# Tuning a nanobody against a DUF2442 protein

The target is a DUF2442 domain-containing protein from Gammaproteobacteria.

Target sequence: MKLQAFEHKKQYVFVLEFEDHSRVEADLSSLLADYVEPSAIKTAQIDPDWGCLMFKDGMVDIEPKTLYKFAMKNQ

Starting nanobody: QVQLQESGGGVVGPGGSLRLACAFSGRGFGRYNMAWFRQTPGEERDFVAAISRGGGYTSYGDFVEGRFTITRDNAKNTVNLQMNFLKPEDTADYYCAAFRGIVLEPVEFYWGQGTQVTVSS

Predicted starting complex, target first:
Amino acid sequence: MKLQAFEHKKQYVFVLEFEDHSRVEADLSSLLADYVEPSAIKTAQIDPDWGCLMFKDGMVDIEPKTLYKFAMKNQ
Amino acid sequence: QVQLQESGGGVVGPGGSLRLACAFSGRGFGRYNMAWFRQTPGEERDFVAAISRGGGYTSYGDFVEGRFTITRDNAKNTVNLQMNFLKPEDTADYYCAAFRGIVLEPVEFYWGQGTQVTVSS
């Protein structure tokens, strides 16, 4: 379940679109706050090879299955 | 298959400098964060420095105290550690490592063979 696109809204809130065309708005703070300080949230990008959401130029990677599961629980 | 080979170790006097190199062979160098660790006999490996995939983020162990600089050249598939103002306590085997920082997973490292640095008067 690779991530296709995202939109950062505010703080740790993202709109996520997965390859199955599901689109969800989720608060990712409980997943990310220990790994990504607020000033680094703007570093979010998608790794084209693994389809993961990553921060800090790859120092913090979120696997697609983990991201999907978490996003569905935190809508 | 990731393979790492360190070089540049040696013997130097206190206050001296050494430049370590790490050659990465295999696919996907630009997809890995890179790090240096060091180890003395009977001890666990200590974190020295890390650099992100594109070089935009670096971090250092507290004992480095601004004396070391990690760099990478993704065109040459190399990582370097510039070590200045070396002290006897910097004496160790230095290891290059490649890794991903996957959230909620232990960090998995691909290790090199190590290069010895000895700082003695």

All structures and binding effects described here are computed predictions, not laboratory measurements.

## 1. Arg53 to Tyr

Problem: The binder's Arg53, in CDR2, forms a salt bridge with target Asp47 and contacts target Asp57 and Gly58. What does tyrosine do here?

Solution: The mutant ranks about the same, so the starting design remains the template, the best design so far. Tyr53 hydrogen-bonds to target Asp47, perhaps compensating for the lost salt bridge.

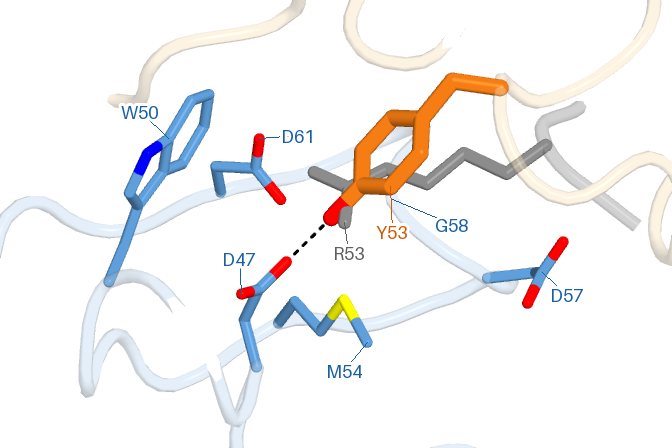
Arg53 to Tyr near target Asp47 and Gly58, with the old side chain gray, the new one orange and target residues blue. Only one of the repeated predictions is pictured each time, with dashes for its possible hydrogen bonds; a bond that most other predictions lack is treated as absent in the text.

## 2. Arg53 to Lys

Problem: What if lysine supplies the positive charge facing target Asp47?

Solution: It ranks better and becomes the template. Lys53 bridges both target Asp47 and Asp49 and rests against target Met54. Binder Arg31 gives up its own salt bridge, while it and Tyr32 gain contacts with target Trp50. Pairing with both acids probably drives the gain.

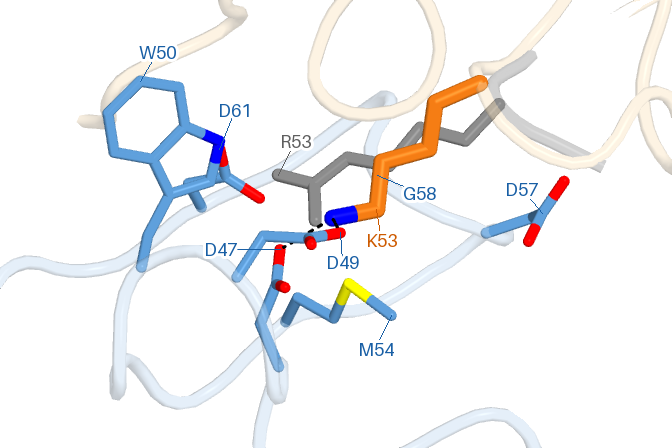
Arg53 to Lys near target Asp47, Asp49 and Met54.

## 3. Phe99 to Tyr

Problem: Phe99, in CDR3, lies against target Met59. Does an added hydroxyl matter?

Solution: The mutation is predicted to be tolerated, but is not kept. Tyr99 only grazes the methionine, suggesting that close packing here is dispensable.

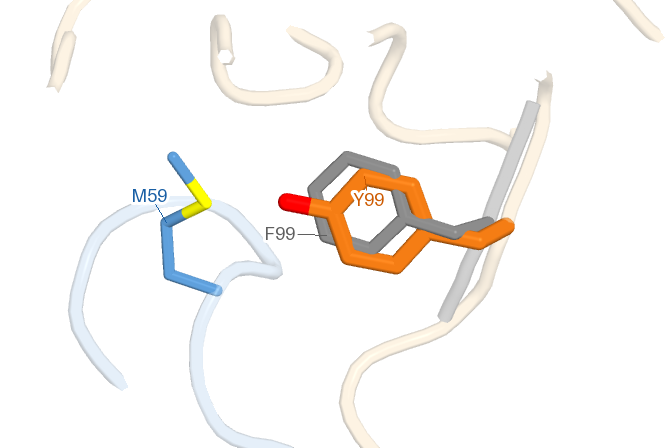
Phe99 to Tyr beside target Met59.

## 4. Lys53 to Phe

Problem: Lys53 pairs with target Asp47 and Asp49 and touches target Met54 and Gly58. How does an aromatic ring compare?

Solution: It underperforms in silico. Phe53 keeps the packing but cannot form salt bridges. Binder Arg31 takes over both acids, apparently without making up the loss.

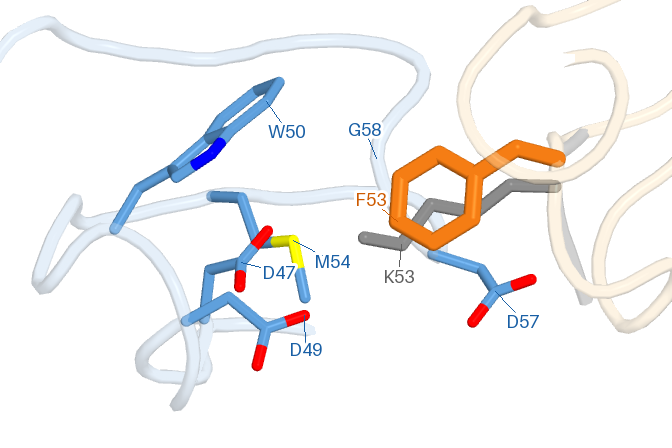
Lys53 to Phe near target Asp47, Asp49 and Met54.

## 5. Asn33 to Phe

Problem: Asn33, in CDR1, hydrogen-bonds to the backbone of target Gly58 and touches target Met59. What happens with phenylalanine?

Solution: The mutant ranks far worse, and no reliable binding pose emerges. The ring cannot supply that hydrogen bond and may be too bulky for the space.

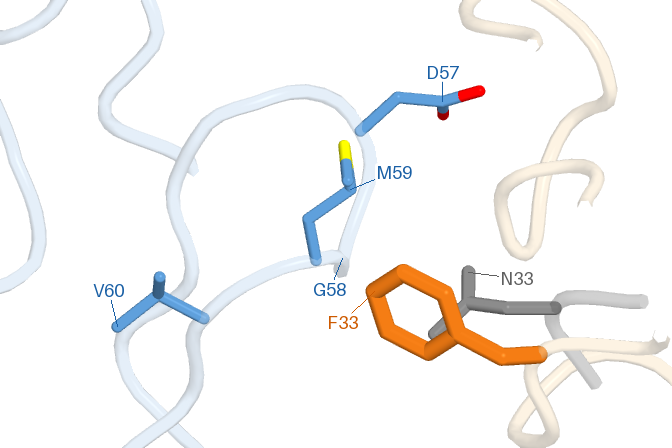
Asn33 to Phe near target Gly58 and Met59.

## 6. Lys53 to Ala

Problem: What follows from trimming Lys53, the partner of target Asp47 and Asp49, to alanine?

Solution: This is expected to reduce affinity sharply. Ala53 retains only the backbone hydrogen bond with target Asp57. Losing packing as well as charge may explain why it fares worse than phenylalanine.

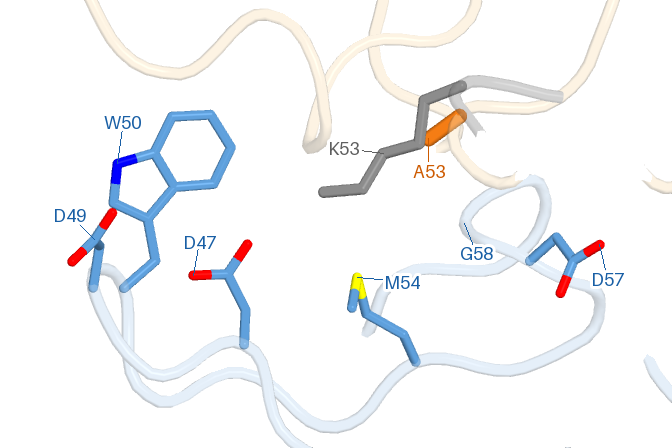
Lys53 to Ala near target Asp47, Asp49 and Asp57.

## 7. Arg31 to Met

Problem: Arg31, in CDR1, leans on target Asp49 and Trp50, and its backbone hydrogen-bonds to the latter. How does methionine fare?

Solution: The ranking holds roughly level, and the template stays. Met31 makes the same contacts, so charge seems unnecessary at this position.

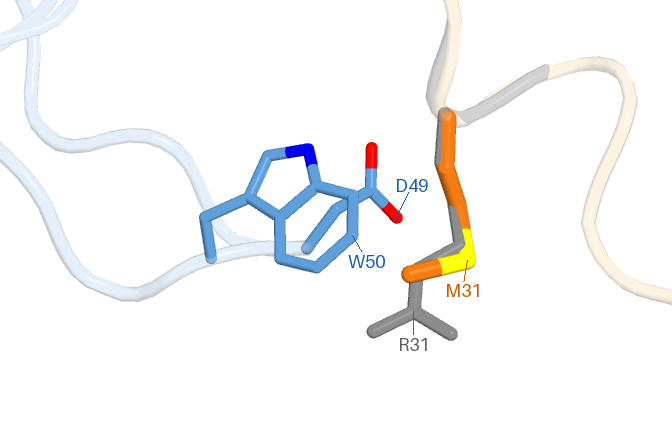
Arg31 to Met beside target Asp49 and Trp50.

## 8. Gly56 to Leu and Ile102 to Thr

Problem: The backbone of Gly56, in CDR2, bonds to target Asp57, while Ile102, in CDR3, just brushes target Asp61 and Glu63. What do leucine and threonine do together?

Solution: The pair outperforms the template in silico, and both mutations carry forward. Leu56 keeps the backbone bond and adds packing against target Asp57, which binder Lys53 now also packs against. Thr102 hydrogen-bonds to target Asp61, and its hydroxyl plausibly suits this acidic patch better than a hydrocarbon. Neither mutation can be credited alone.

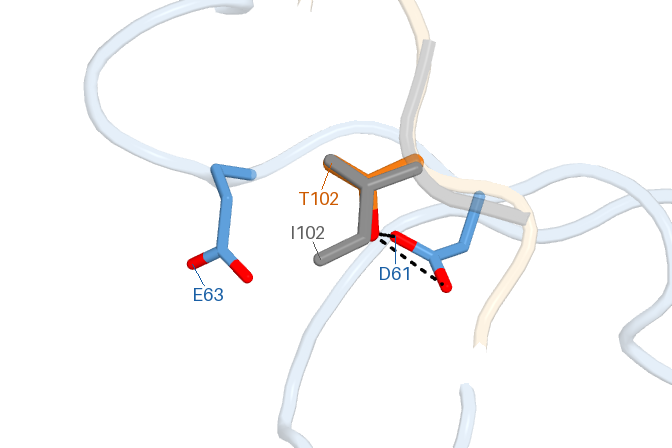
Ile102 to Thr beside target Asp61 and Glu63.

## 9. Arg100 to Ala

Problem: Arg100, in CDR3, rests on target Trp50 and forms salt bridges with target Asp61 and Glu63. What does alanine change?

Solution: The mutation is predicted to be severely damaging. Ala100 still touches the tryptophan, but both salt bridges vanish, as does the backbone bond between binder Gly101 and target Asp61. Arginine probably both complements the acids and positions the loop.

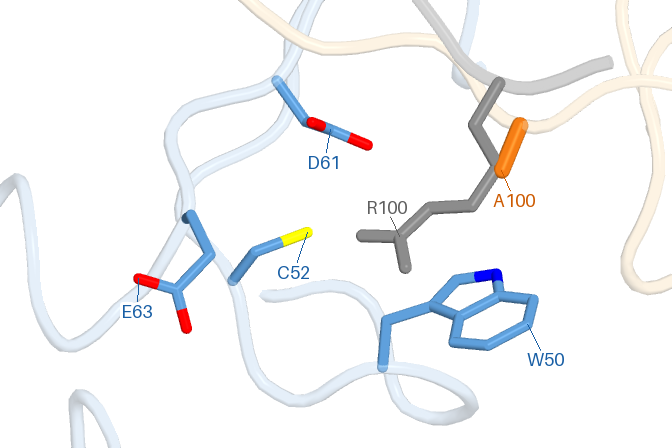
Arg100 to Ala near target Trp50, Asp61 and Glu63.

## 10. Asn33 to Ala and Ser52 to Ile

Problem: Asn33 bonds to target Gly58, Ser52 in CDR2 bonds to target Asp57, and both touch target Met59. How do nonpolar replacements perform?

Solution: They rank far worse, and the binder cannot be placed with confidence. Neither new side chain can hydrogen-bond, a likely cause, though their effects cannot be separated.

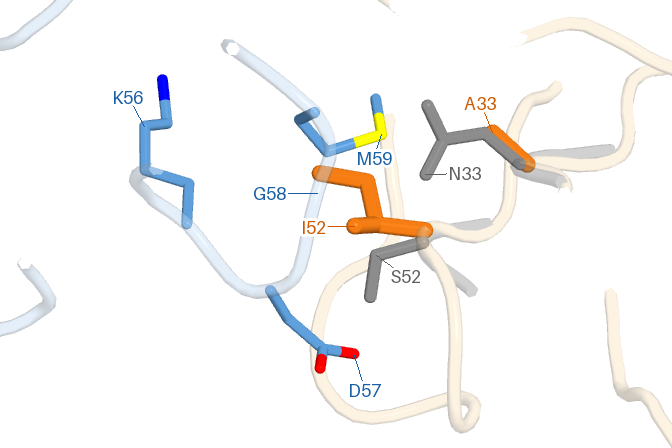
Asn33 to Ala and Ser52 to Ile, laid onto the earlier design's pose, near target Asp57, Gly58 and Met59.

## 11. Phe99 to His

Problem: What if a smaller, more polar ring replaces Phe99 against target Met59?

Solution: Affinity is expected to fall. His99 has no stable contact with the target. Since tyrosine nearly loses this contact at no cost, the contacts do not fully explain the drop.

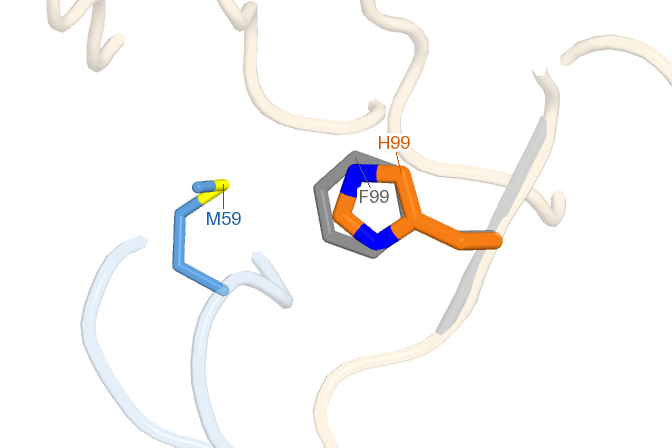
Phe99 to His beside target Met59.

## 12. Arg100 to Ile and Leu104 to Met

Problem: Arg100 pairs with target Asp61 and Glu63, and Leu104, also in CDR3, touches target Leu31. What comes of changing both?

Solution: The mutant underperforms badly in silico, with no trustworthy pose. Given the alanine result, losing arginine could be enough to explain this. The effect of Met104 remains unknown.

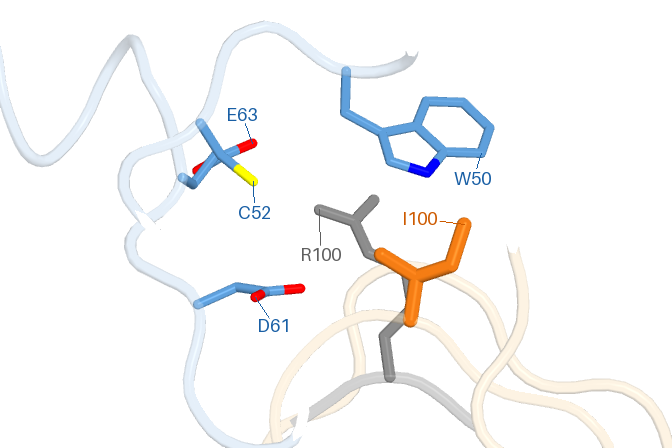
Arg100 to Ile near target Trp50, Asp61 and Glu63.

## 13. Gly54 to Glu

Problem: Gly54, in CDR2, bonds to target Asp57 through its backbone. What does an acidic side chain do?

Solution: It is predicted to be tolerated, leaving the template unchanged. Glu54 keeps the bond and lies against the aspartate despite their like charges, suggesting that the backbone matters most here.

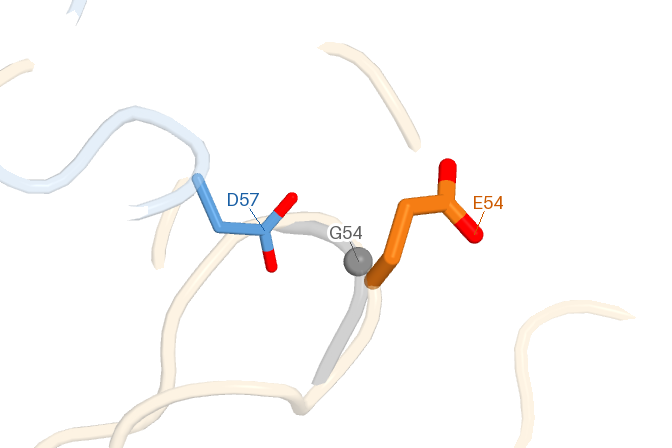
Gly54 to Glu beside target Asp57.

## 14. Val103 to Tyr

Problem: Val103, in CDR3, nestles among target Leu31, Tyr35 and Ile62 and pairs its backbone with target Asp61. How does a larger residue fare?

Solution: Tyrosine ranks far worse. It still touches target Tyr35 and bonds to the backbone of target Leu31, but loses the other packing and the backbone pairing. Binder Thr102 also loses its hydrogen bond. The ring probably pushes the loop off the target's strand.

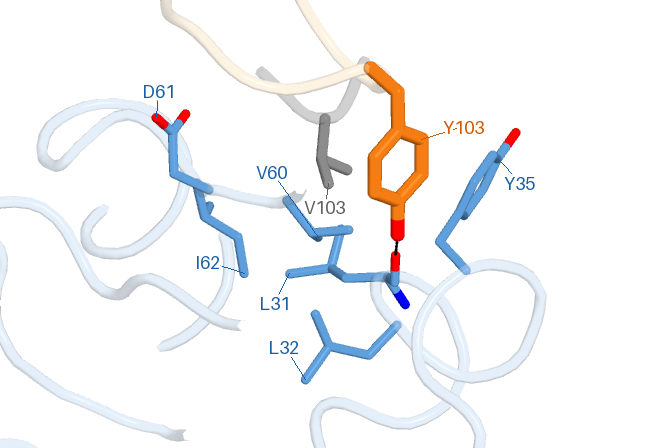
Val103 to Tyr near target Leu31, Tyr35, Asp61 and Ile62.

## 15. Tyr32 to Phe and Asn33 to Pro

Problem: In CDR1, Tyr32 touches target Trp50 and Asn33 bonds to target Gly58. What is the effect of phenylalanine and proline?

Solution: Together they are predicted to be damaging. Phe32 keeps its contact, while Pro33 touches target Gly58 without a hydrogen bond. Binder Gly55 and Leu56 lose their bonds to target Asp57, although CDR3 gains some contacts. Proline is the likelier cause, but it is not tested alone.

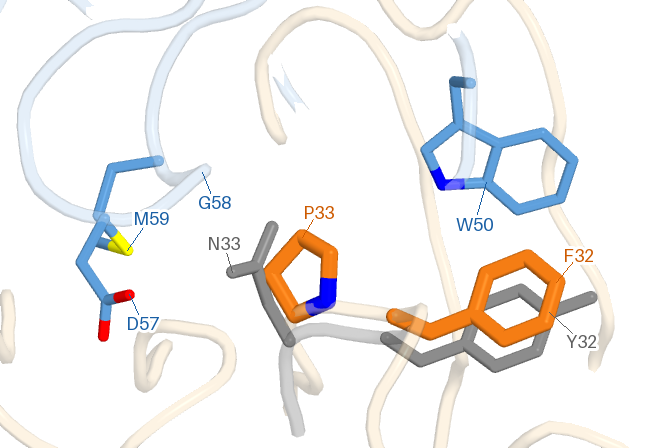
Tyr32 to Phe and Asn33 to Pro near target Trp50 and Gly58.

## 16. Lys53 to Arg

Problem: Lys53 still bridges target Asp47 and Asp49. What happens when arginine returns in the current template?

Solution: A large loss of affinity is expected. Arg53 pairs with target Asp47 and Asp61, leaving Asp49, while binder Arg31 and Tyr32 lose contacts with the target's Asp49–Trp50 loop. Charge alone seems insufficient, and lysine's shorter, slimmer side chain may place it better.

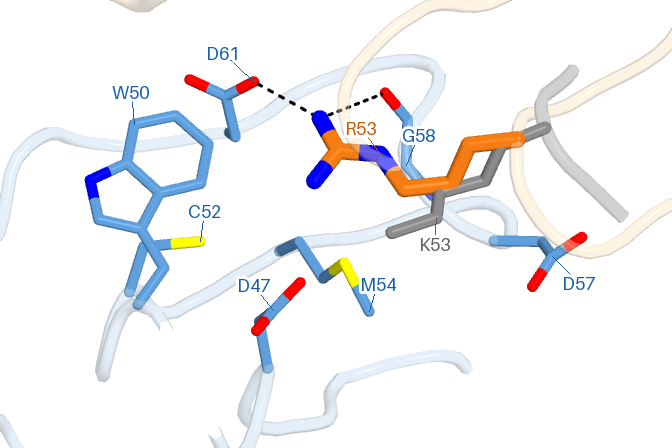
Lys53 to Arg near target Asp47, Trp50 and Asp61.

## 17. Gly54 to Arg and Tyr57 to Arg

Problem: In CDR2, Gly54 bonds to target Asp57, and Tyr57 lies against target Lys56 and Asp57. What do two arginines bring?

Solution: The mutant ranks far worse. Arg54 keeps the backbone bond and touches target Asp57, while Arg57 contacts only target Lys56. Neither forms a salt bridge. Lost aromatic packing or repulsion from that lysine may contribute, but neither mutation is isolated.

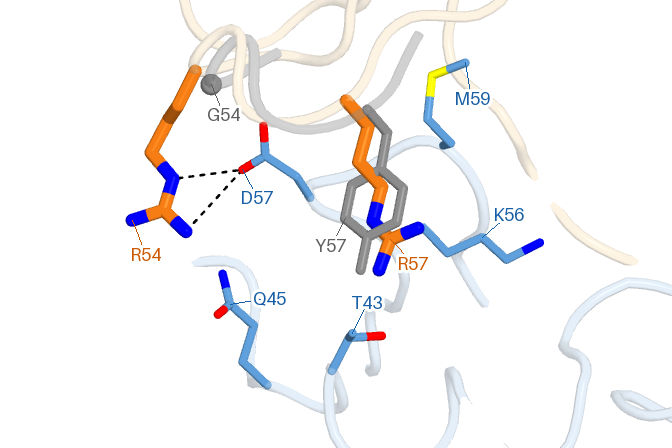
Gly54 to Arg and Tyr57 to Arg near target Lys56 and Asp57.

## 18. Gly101 to Asn

Problem: Gly101, in CDR3, pairs backbone to backbone with target Asp61. What does asparagine do?

Solution: It is predicted to be advantageous and joins the template. Asn101 keeps the bond, binder Thr102 gains packing against target Asp61, and binder Phe99 leaves target Met59. The new side chain makes no contact that explains the gain, though it may favor a useful loop shape.

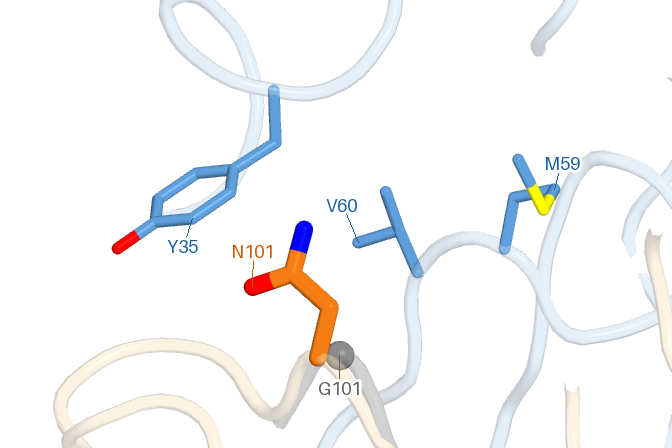
Gly101 to Asn near target Tyr35, Met59 and Val60.

## The resulting design

The best design combines Arg53 to Lys, Gly56 to Leu, Gly101 to Asn and Ile102 to Thr. It ranks far better than the start, and its interface is predicted with confidence.

Final nanobody: QVQLQESGGGVVGPGGSLRLACAFSGRGFGRYNMAWFRQTPGEERDFVAAISKGGLYTSYGDFVEGRFTITRDNAKNTVNLQMNFLKPEDTADYYCAAFRNTVLEPVEFYWGQGTQVTVSS

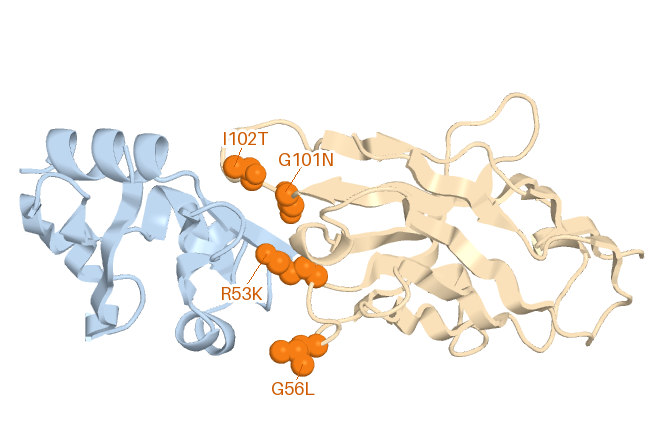
The final complex, with the target pale blue, the binder pale orange and side chains that differ from the start as orange spheres.

## What this target wants

The predictions favor precisely placed positive charges: lysine at binder position 53 for target Asp47 and Asp49, and arginine at binder position 100 for target Asp61 and Glu63. They also favor compact, hydrophobic Val103 against target Leu31, Tyr35 and Ile62.

Small hydrogen-bonding side chains appear to suit the rest: binder Asn33 for target Gly58 and, on evidence from paired mutations only, binder Ser52 and Thr102 for target Asp57 and Asp61. The favored design also keeps backbone bonds to those two aspartates, including from binder Leu56 and Asn101.

Binder positions 31 and 54 allow some variation. The predictions argue against aromatic bulk at binder positions 33 and 103, histidine at 99, replacing Lys53 or Arg100, and adding arginines together at 54 and 57.